# Swaps in a nanobody against a biotin carboxyl carrier protein

The target is the biotin carboxyl carrier protein of *Micromonospora* acetyl-CoA carboxylase: MVEVEWPEGTPGVAATVPAVPLVEADAGLHYVCAPMVATLYLAPSPGADPFVSEGDHVVPGQQVAILEAMKMMIPVEADRAGEVVKVLVPNATPVEYGERLIALAVSEG

The starting nanobody, numbered sequentially along its chain: EVQLVESGGGLVQTGDSLRLSCAASGSTAGAFFMAWFRQAPGKQRELVARVFRTGGTEYADFAKVRFTISRDTAKQTVYLQMSSLRPEDTAVYYCAVVDELASYWGQGTQVTVSS

Predicted complex (target, then binder):
């Protein structure tokens, strides 16, 4: 297993979360989005099991993918607790800023 | 694309049970989950329970003991069995179906629990 240091999903940003949610947030659907242009990997190495699969429960700060940009590996973490309802982007796929990567059904909205 | 019709609400007394039904027209095959939400007067809408495409369920803390969500896939219907109802359960209960494109909502069914 690759051990990756990651920041907390919502460091001191509680004030921005209570804003009126988007339509999908009203129903408890939340997307983990790409913070930058990068290549998305769903597993820590080739042939390894993916970090998460549909049906898995995740907690805030849990790594769900990794992004490669400019030879840097940046962990992607769940920012909410919930169930993975879909992995939207295939492994080893270029992604853009803001692109939806993983859909979560969050436990509390 | 998906239209939802809730039924089963009404006026009941503390301690009673009710079963809510939500029938979907249109395909729910692509749905991530189906859910019940409720909104009491002066409060924000809150999740009560949901059932995932996988069959798994989740409940709000207030619902875990007293409410049960279930699904009949053949009829495209989701149910909420409510037991030991209390005045604080008084709310409009909404059914929702959530997929990648949108959340689809019914018009709601009123549940009123008298003291």
């Amino acid at each position: 297993m690759v051990e990756v240091e990651w920041p907390e999903g919502t460091p001191g940003v509680a004030a921005t979360v209570p804003a009126v949610p988007l339509v999908e947030a009203d129903a408890g659907l939340h997307y983990v989005c790409a913070p930058m242009v990068a290549t998305l990997y769903l597993a820590p190495s080739p042939g390894a099991d993916p970090f998460v699969s549909e049906g898995d429960h995740v907690v805030p700060g849990q790594q769900v993918a990794i992004l490669e940009a400019m030879k840097m590996m940046i962990p992607v973490e769940a920012d909410r607790a919930g169930e993975v309802v879909k992995v939207l982007v295939p492994n080893a796929t270029p992604v853009e800023y803001g692109e939806r990567l993983i859909a979560l059904a969050v436990s509390e909205g | 694309e998906v239209q939802l019709v809730e039924s089963g609400g009404g006026l009941v007394q503390t301690g009673d049970s009710l079963r809510l039904s939500c029938a979907a027209s249109g395909s729910t095959a692509g749905a991530f989950f189906m859910a019940w939400f409720r909104q009491a007067p002066g409060k924000q809408r809150e999740l009560v329970a949901r059932v995932f495409r996988t069959g798994g369920t989740e409940y709000a803390d207030f619902a875990k003991v007293r409410f049960t969500i279930s699904r009949d896939t053949a009829k495209q219907t989701v149910y909420l069995q409510m037991s030991s109802l209390r005045p604080e359960d008084t709310a409009v209960y909404y059914c929702a179906v959530v997929d990648e494109l949108a959340s689809y909502w019914g018009q709601g069914t009123q549940v009123t629990v008298s003291s």

All structures and changes in binding described here are computed predictions, not measurements.

## Trial 1: F52T and E58H

The sequence containing F52T and E58H is predicted to bind more tightly than the starting design. In the binder's CDR2, Phe52 lies against target Glu83, Val85 and Ala105. The smaller Thr52 gives up Ala105 but adds a hydrogen bond to Glu83, as does nearby binder Thr54. His58 rests against target Ser107, which Glu58 only grazes.

Elsewhere, binder Phe33 reaches target Leu29, while binder Glu100 loses its salt bridge to target Lys86. Offering hydroxyls to a carboxylate plausibly helps, though either swap could be responsible. This variant becomes the template, the best design so far, on which new swaps are made.

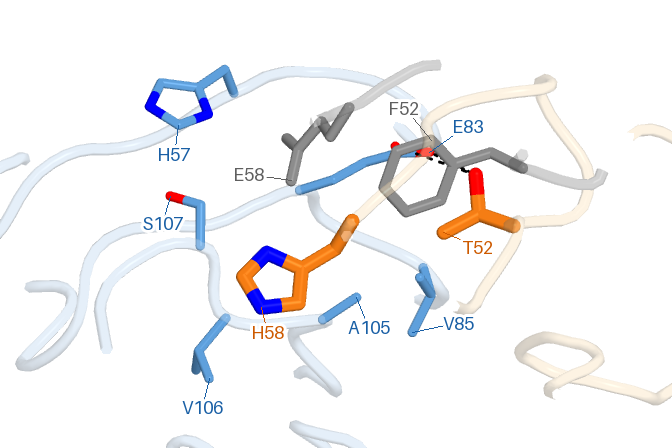
F52T and E58H near target Glu83, Val85 and Ser107, with old side chains gray, new ones orange and target residues blue. Dashes in these pictures mark polar contacts in a single prediction; a bond that most other predictions lack is treated as absent in the text.

## Trial 2: F32P and R50K

After F32P and R50K, the binder shows a large predicted loss in affinity. The variant has no reliable placement on the target, so we reason from the template. Phe32 in CDR1 covers target Leu29, Tyr31, Val85, Lys86 and Ala103, a largely nonpolar patch too broad for proline. Arg50 in CDR2 hydrogen-bonds to the backbone of target Ala105 and Val106. Lysine keeps the charge but lacks arginine's spread of hydrogen-bond donors.

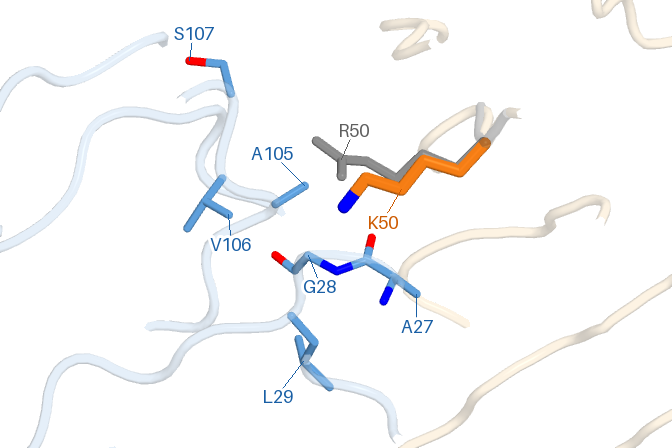
R50K laid onto the template's pose, near target Ala105, Val106 and Ser107.

## Trial 3: R50H and S103K

For R50H with S103K, predicted binding is sharply down, and the docking is uncertain. Histidine is probably too short to reproduce the backbone bonds of binder Arg50. In CDR3, Ser103 hydrogen-bonds to target Glu24. Lysine might seem a good partner for that acid, but any benefit is invisible in this pairing.

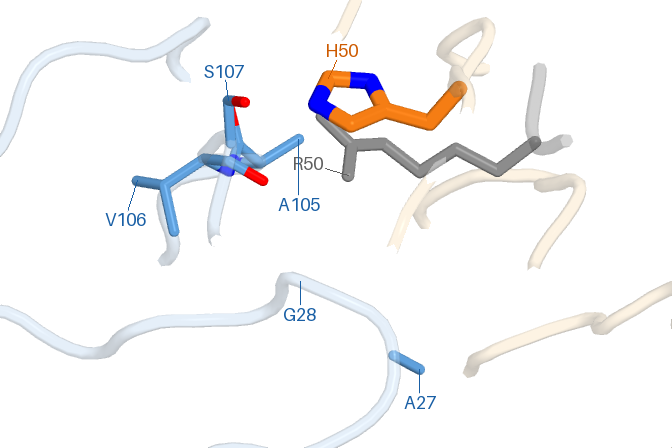
R50H near target Ala105, Val106 and Ser107.

## Trial 4: R50E and R53Y

Following R50E and R53Y, the modelled complex is far less stable, with no dependable orientation. Glutamate at binder position 50 cannot donate hydrogen bonds to backbone carbonyls. In CDR2, Arg53 forms a salt bridge with target Glu54 and a hydrogen bond to the backbone of target Val85. Tyrosine forfeits the salt bridge, but its share of the loss is unknown.

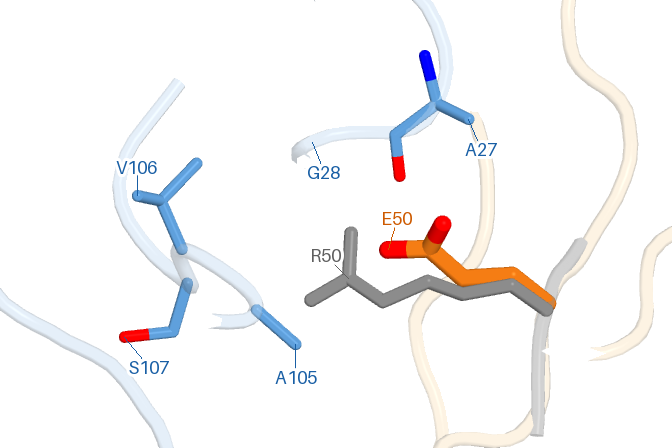
R50E laid onto the template's pose, near target Ala105, Val106 and Ser107.

## Trial 5: D99V and E100I

The variant with D99V and E100I is expected to bind much less tightly than the template, and it cannot be placed with certainty. These CDR3 acids are peripheral: Asp99 brushes target Tyr31, and Glu100 brushes target Tyr31, Leu88 and Arg100. Such faint contacts do not explain the loss. Two branched, nonpolar side chains might reshape the loop.

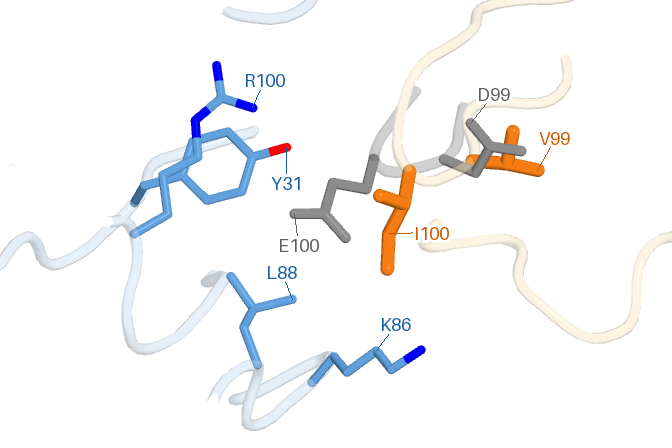
D99V and E100I laid onto the template's pose, near target Tyr31, Lys86, Leu88 and Arg100.

## Trial 6: F33D and R53Q

The sequence containing F33D and R53Q is predicted to bind far more loosely, without a settled binding mode. Phe33 in CDR1 sits against target Ala27, Leu29 and Ala105. Aspartate would bring a charge among these nonpolar side chains, with nothing to repay the cost of shedding water. Gln53 also gives up the salt bridge to target Glu54.

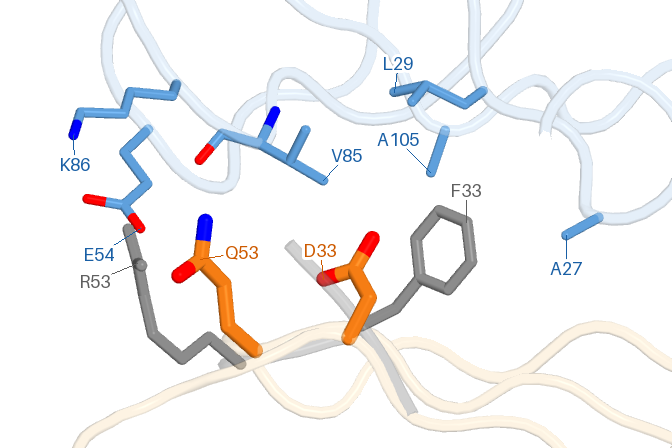
F33D and R53Q laid onto the template's pose, near target Ala27, Leu29, Glu54 and Ala105.

## Trial 7: F32Y and R53P

After F32Y and R53P, computed affinity falls below the template's, and the fit is uncertain. Tyrosine preserves the aromatic ring at binder position 32. Proline looks the harsher change, since it removes the salt bridge of Arg53 and constrains the CDR2 backbone beside target Val85. The pair alone cannot confirm this.

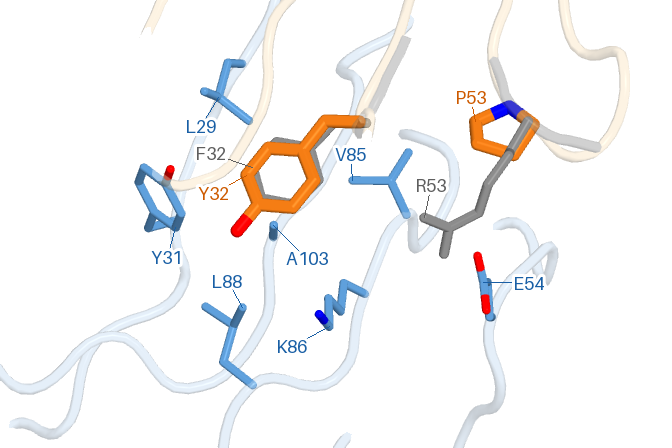
F32Y and R53P laid onto the template's pose, near target Leu29, Glu54, Val85 and Lys86.

## Trial 8: F32W and S103E

For F32W with S103E, predicted binding is up. The larger ring of Trp32 keeps the contacts of phenylalanine and extends to target Leu88. Glu103 trades the serine's bond to target Glu24 for a hydrogen bond to the backbone of target Ala27, and also leans against that residue.

The binder shifts on the target, and like charges end up close together: binder Glu103 near target Asp26, and binder Arg53 near target Lys86. The new contacts apparently outweigh these costs, though neither swap can be credited alone. Both enter the template.

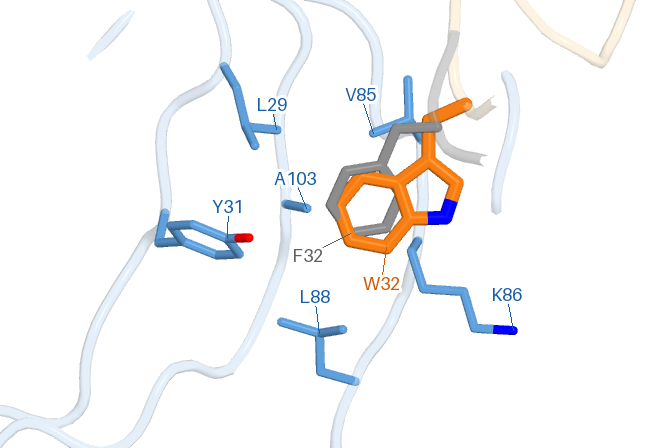
F32W near target Leu29, Tyr31, Val85, Lys86, Leu88 and Ala103.

## Trial 9: F33K and R50F

Following F33K and R50F, the complex is predicted to be much less stable, and its arrangement is unresolved. Lysine brings charge to the nonpolar site of binder Phe33. In this template, Arg50 hydrogen-bonds to target Ser107 as well as the backbone of Ala105 and Val106. A phenyl ring can make none of those bonds.

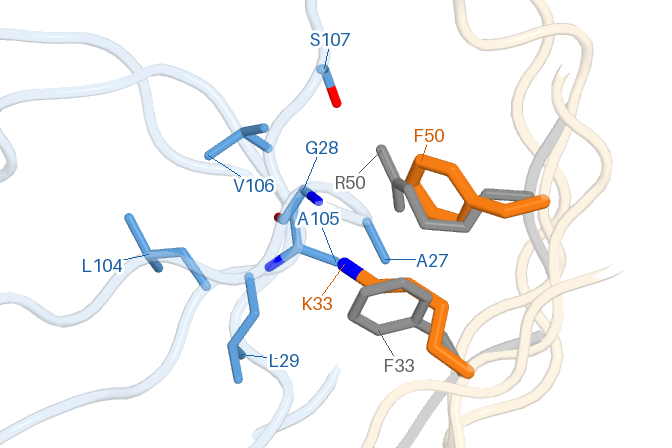
F33K and R50F laid onto the template's pose, near target Ala27, Leu29, Ala105 and Ser107.

## Trial 10: F33M and R50P

The variant with F33M and R50P is modelled as binding far less tightly than the template, with no trustworthy docking. Methionine keeps binder position 33 nonpolar but lacks a flat, rigid face. Proline removes the side-chain bonds of Arg50 and may distort the binder's strand.

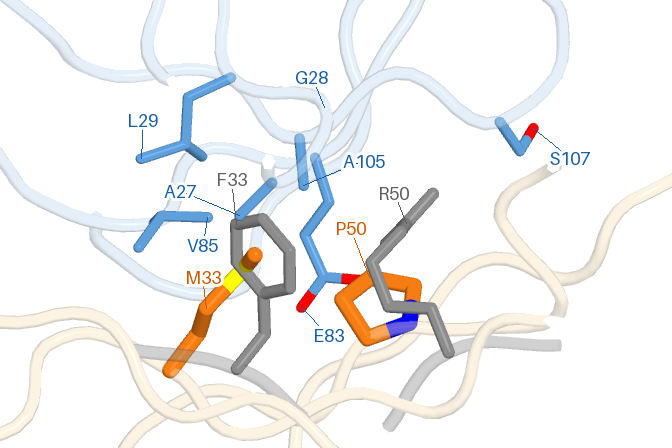
F33M and R50P near target Ala27, Leu29, Ala105 and Ser107.

## Trial 11: W32Y and F33P

The sequence containing W32Y and F33P is expected to bind much more loosely, and its position on the target is unclear. Tyrosine leaves an aromatic ring at binder position 32. Proline, however, removes the ring facing target Ala27, Leu29 and Ala105 and restricts the CDR1 backbone, making it the likelier cause.

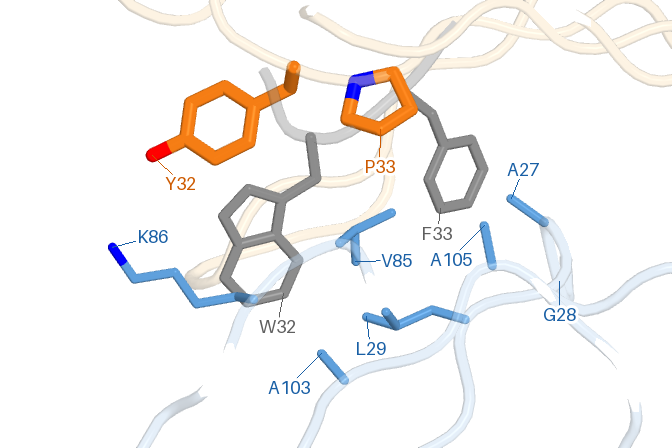
W32Y and F33P laid onto the template's pose, near target Ala27, Leu29, Val85 and Ala105.

## Trial 12: W32Y and L101Y

After W32Y and L101Y, predicted affinity is about level with the template's. Tyr32 retains target Leu29, Val85, Lys86 and Ala103 but loses Tyr31 and Leu88. Position 101 in CDR3 makes no lasting contact with either side chain.

Tyrosine therefore appears acceptable at 32, which points toward the prolines as the trouble in trials 7 and 11. It also cautions against crediting the gain in trial 8 to tryptophan's reach. The template keeps Trp32 and Leu101.

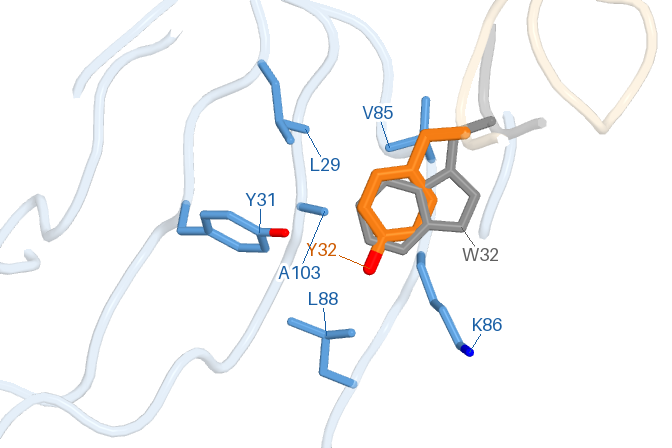
W32Y near target Leu29, Tyr31, Val85, Lys86, Leu88 and Ala103.

## Trial 13: R50F and Y59D

For R50F with Y59D, computed binding is steeply down, and no clear placement emerges. Tyr59 in CDR2 has no persistent contact with the target. Suspicion thus falls on losing the bonds from binder Arg50 to target Ala105, Val106 and Ser107, although Asp59 could disturb the nanobody itself.

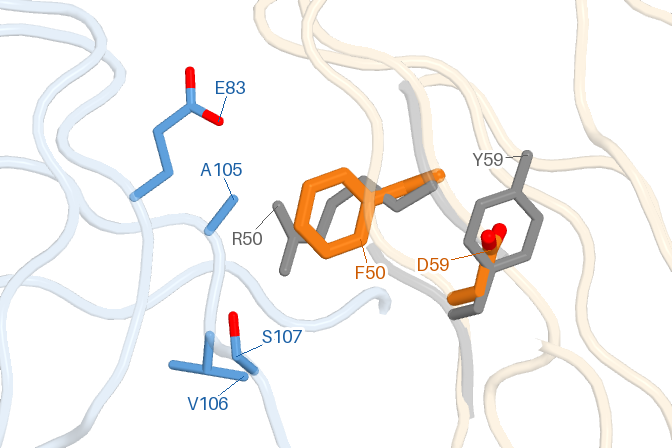
R50F and Y59D laid onto the template's pose, near target Ala105, Val106 and Ser107.

## Trial 14: R50S and T52Q

Following R50S and T52Q, the modelled complex is far less stable, with an uncertain geometry. Serine can donate a hydrogen bond, but probably cannot span the gap that binder Arg50 crosses. Glutamine is longer than Thr52 and may fit poorly where the threonine bonds to target Glu83 and touches Val85.

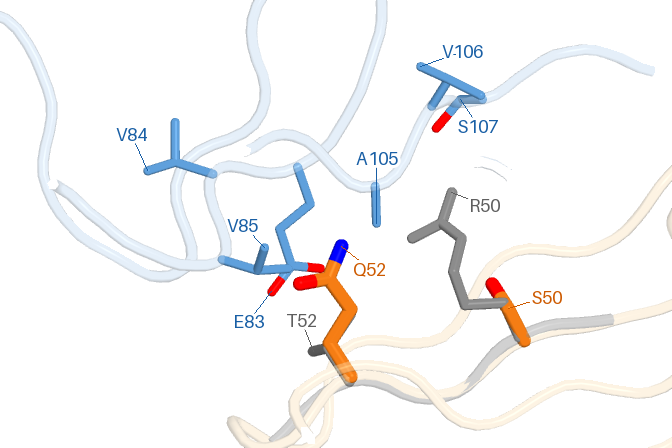
R50S and T52Q laid onto the template's pose, near target Glu83, Val85, Ala105 and Val106.

## Trial 15: R50K and Y59V

The variant with R50K and Y59V is predicted to bind much less tightly than the template and finds no convincing orientation. Unlike in trial 2, lysine is paired with a swap away from the contact surface. This suggests that positive charge is insufficient at binder position 50, and that arginine's flat guanidinium group matters.

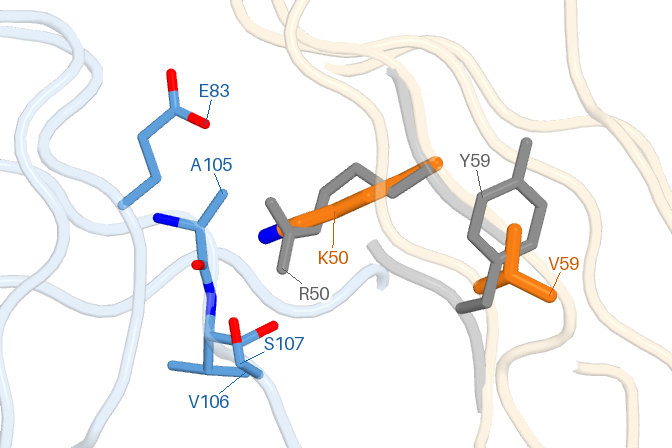
R50K and Y59V laid onto the template's pose, near target Ala105, Val106 and Ser107.

## Trial 16: R50N and Y59F

The sequence containing R50N and Y59F is computed to bind far more loosely, again with doubtful docking. Y59F merely removes a hydroxyl from a binder residue outside the interface, so this is strong, if indirect, evidence for Arg50. Asparagine has hydrogen-bond donors, but neither the length nor the charge.

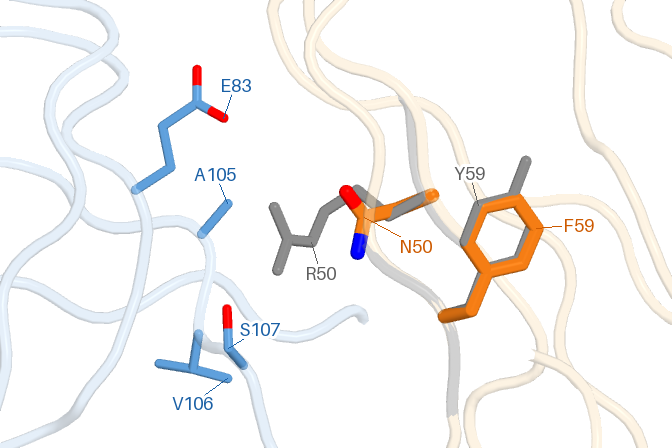
R50N and Y59F laid onto the template's pose, near target Ala105, Val106 and Ser107.

## Trial 17: F33L and T54S

After F33L and T54S, the binder shows a large drop in expected affinity. Leu33 still meets target Ala27 and Leu29 but misses Ala105. In CDR2, Ser54 keeps the hydrogen bond to target Glu83 but loses the threonine's contact with target Glu54.

The effects spread: binder Arg53 loses its salt bridge, and binder Glu103 loses its hold on target Ala27. Both swaps look conservative, yet trimming these side chains together seems to loosen the whole fit.

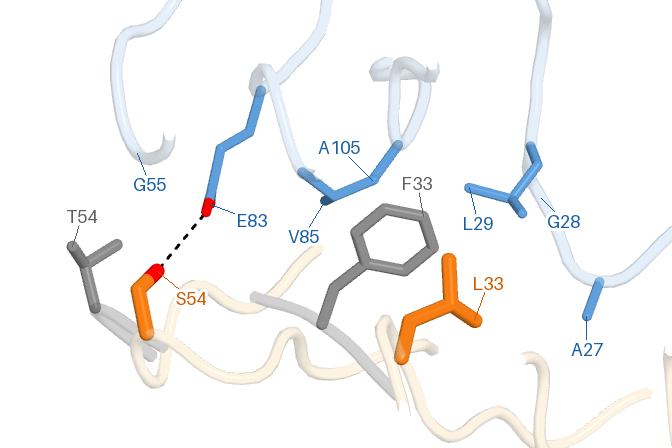
F33L and T54S near target Ala27, Leu29, Glu83 and Ala105.

## Trial 18: G30D and R53W

For G30D with R53W, predicted binding is up. Trp53 lies against target Glu54 instead of forming a salt bridge, keeps the hydrogen bond to the backbone of target Val85, and removes the positive charge beside target Lys86. Binder Thr54 loses contact with target Glu54.

Position 30 in CDR1 stays clear of the target, so the added ring and relieved repulsion are the likelier explanation, though Asp30 could act indirectly. The salt bridge appears dispensable, suggesting that the earlier losses involving position 53 had other causes. Both swaps join the template.

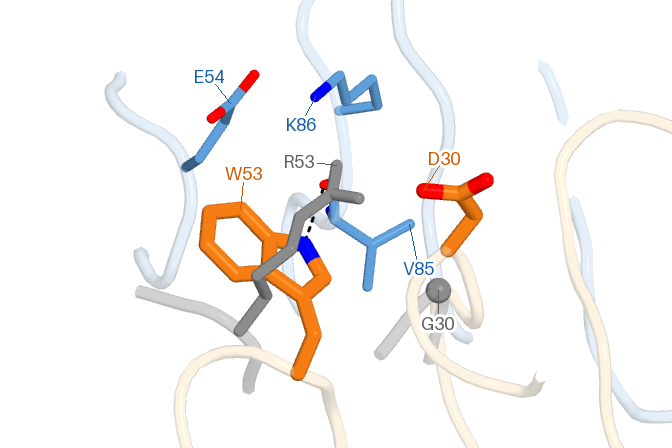
G30D and R53W, shown with target Glu54, Val85 and Lys86.

## Trial 19: T57I and A102G

Following T57I and A102G, the complex is predicted to be about equally stable. Neither position 57 in CDR2 nor position 102 in CDR3 engages the target consistently, before or after, which fits the neutral result. The template is unchanged.

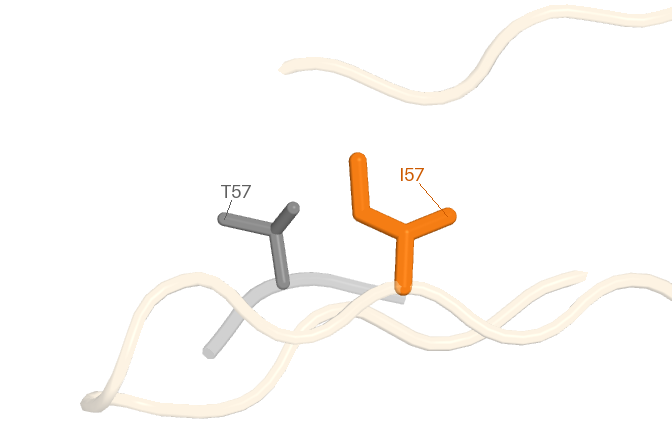
T57I, with no target residue close enough to be drawn.

## The best design

The best design comes from trial 18. It carries G30D, F32W, F52T, R53W, E58H and S103E, and is predicted to bind far better than the start, through a confidently modelled interface.

Its sequence is: EVQLVESGGGLVQTGDSLRLSCAASGSTADAWFMAWFRQAPGKQRELVARVTWTGGTHYADFAKVRFTISRDTAKQTVYLQMSSLRPEDTAVYYCAVVDELAEYWGQGTQVTVSS

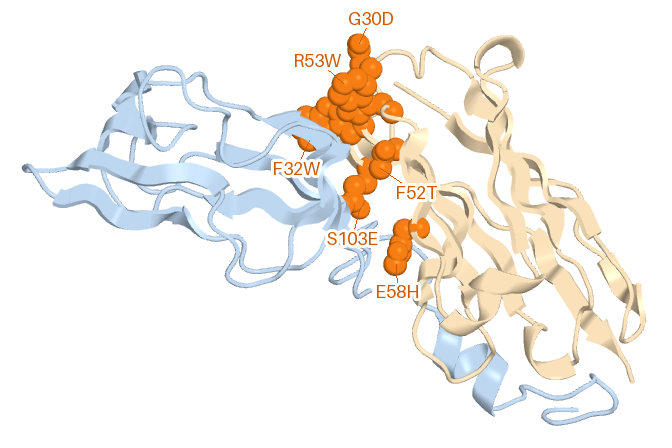
The whole final complex, with the target pale blue, the binder pale orange and side chains that differ from the start as orange spheres.

## What this target wants from a binder

The predictions favor aromatic rings in CDR1 over the nonpolar surface around target Leu29. Binder position 32 takes tryptophan, with tyrosine apparently comparable, while position 33 favors phenylalanine against target Ala27, Leu29 and Ala105. Binder Phe37, Val98 and Trp105 extend this cover across target Asp26, Ala27 and Leu29, though none was varied.

In CDR2, they favor arginine at 50, which in the final design bonds to target Ser107 and the backbone of Val106. Every variant lacking it fares far worse, although each carries a second swap. They also favor threonines at 52 and 54 as donors to target Glu83, tryptophan at 53 against target Glu54, and histidine at 58 against target Ser107. In CDR3, glutamate at 103 is accommodated at the backbone of target Ala27, despite nearby Asp26.

The predictions argue against replacing binder Arg50, even with lysine, against shrinking or charging Phe33, against proline at these contact positions, and against making both Asp99 and Glu100 nonpolar. Overall, they favor close packing and well-placed hydrogen bonds, while two of the starting salt bridges can be given up.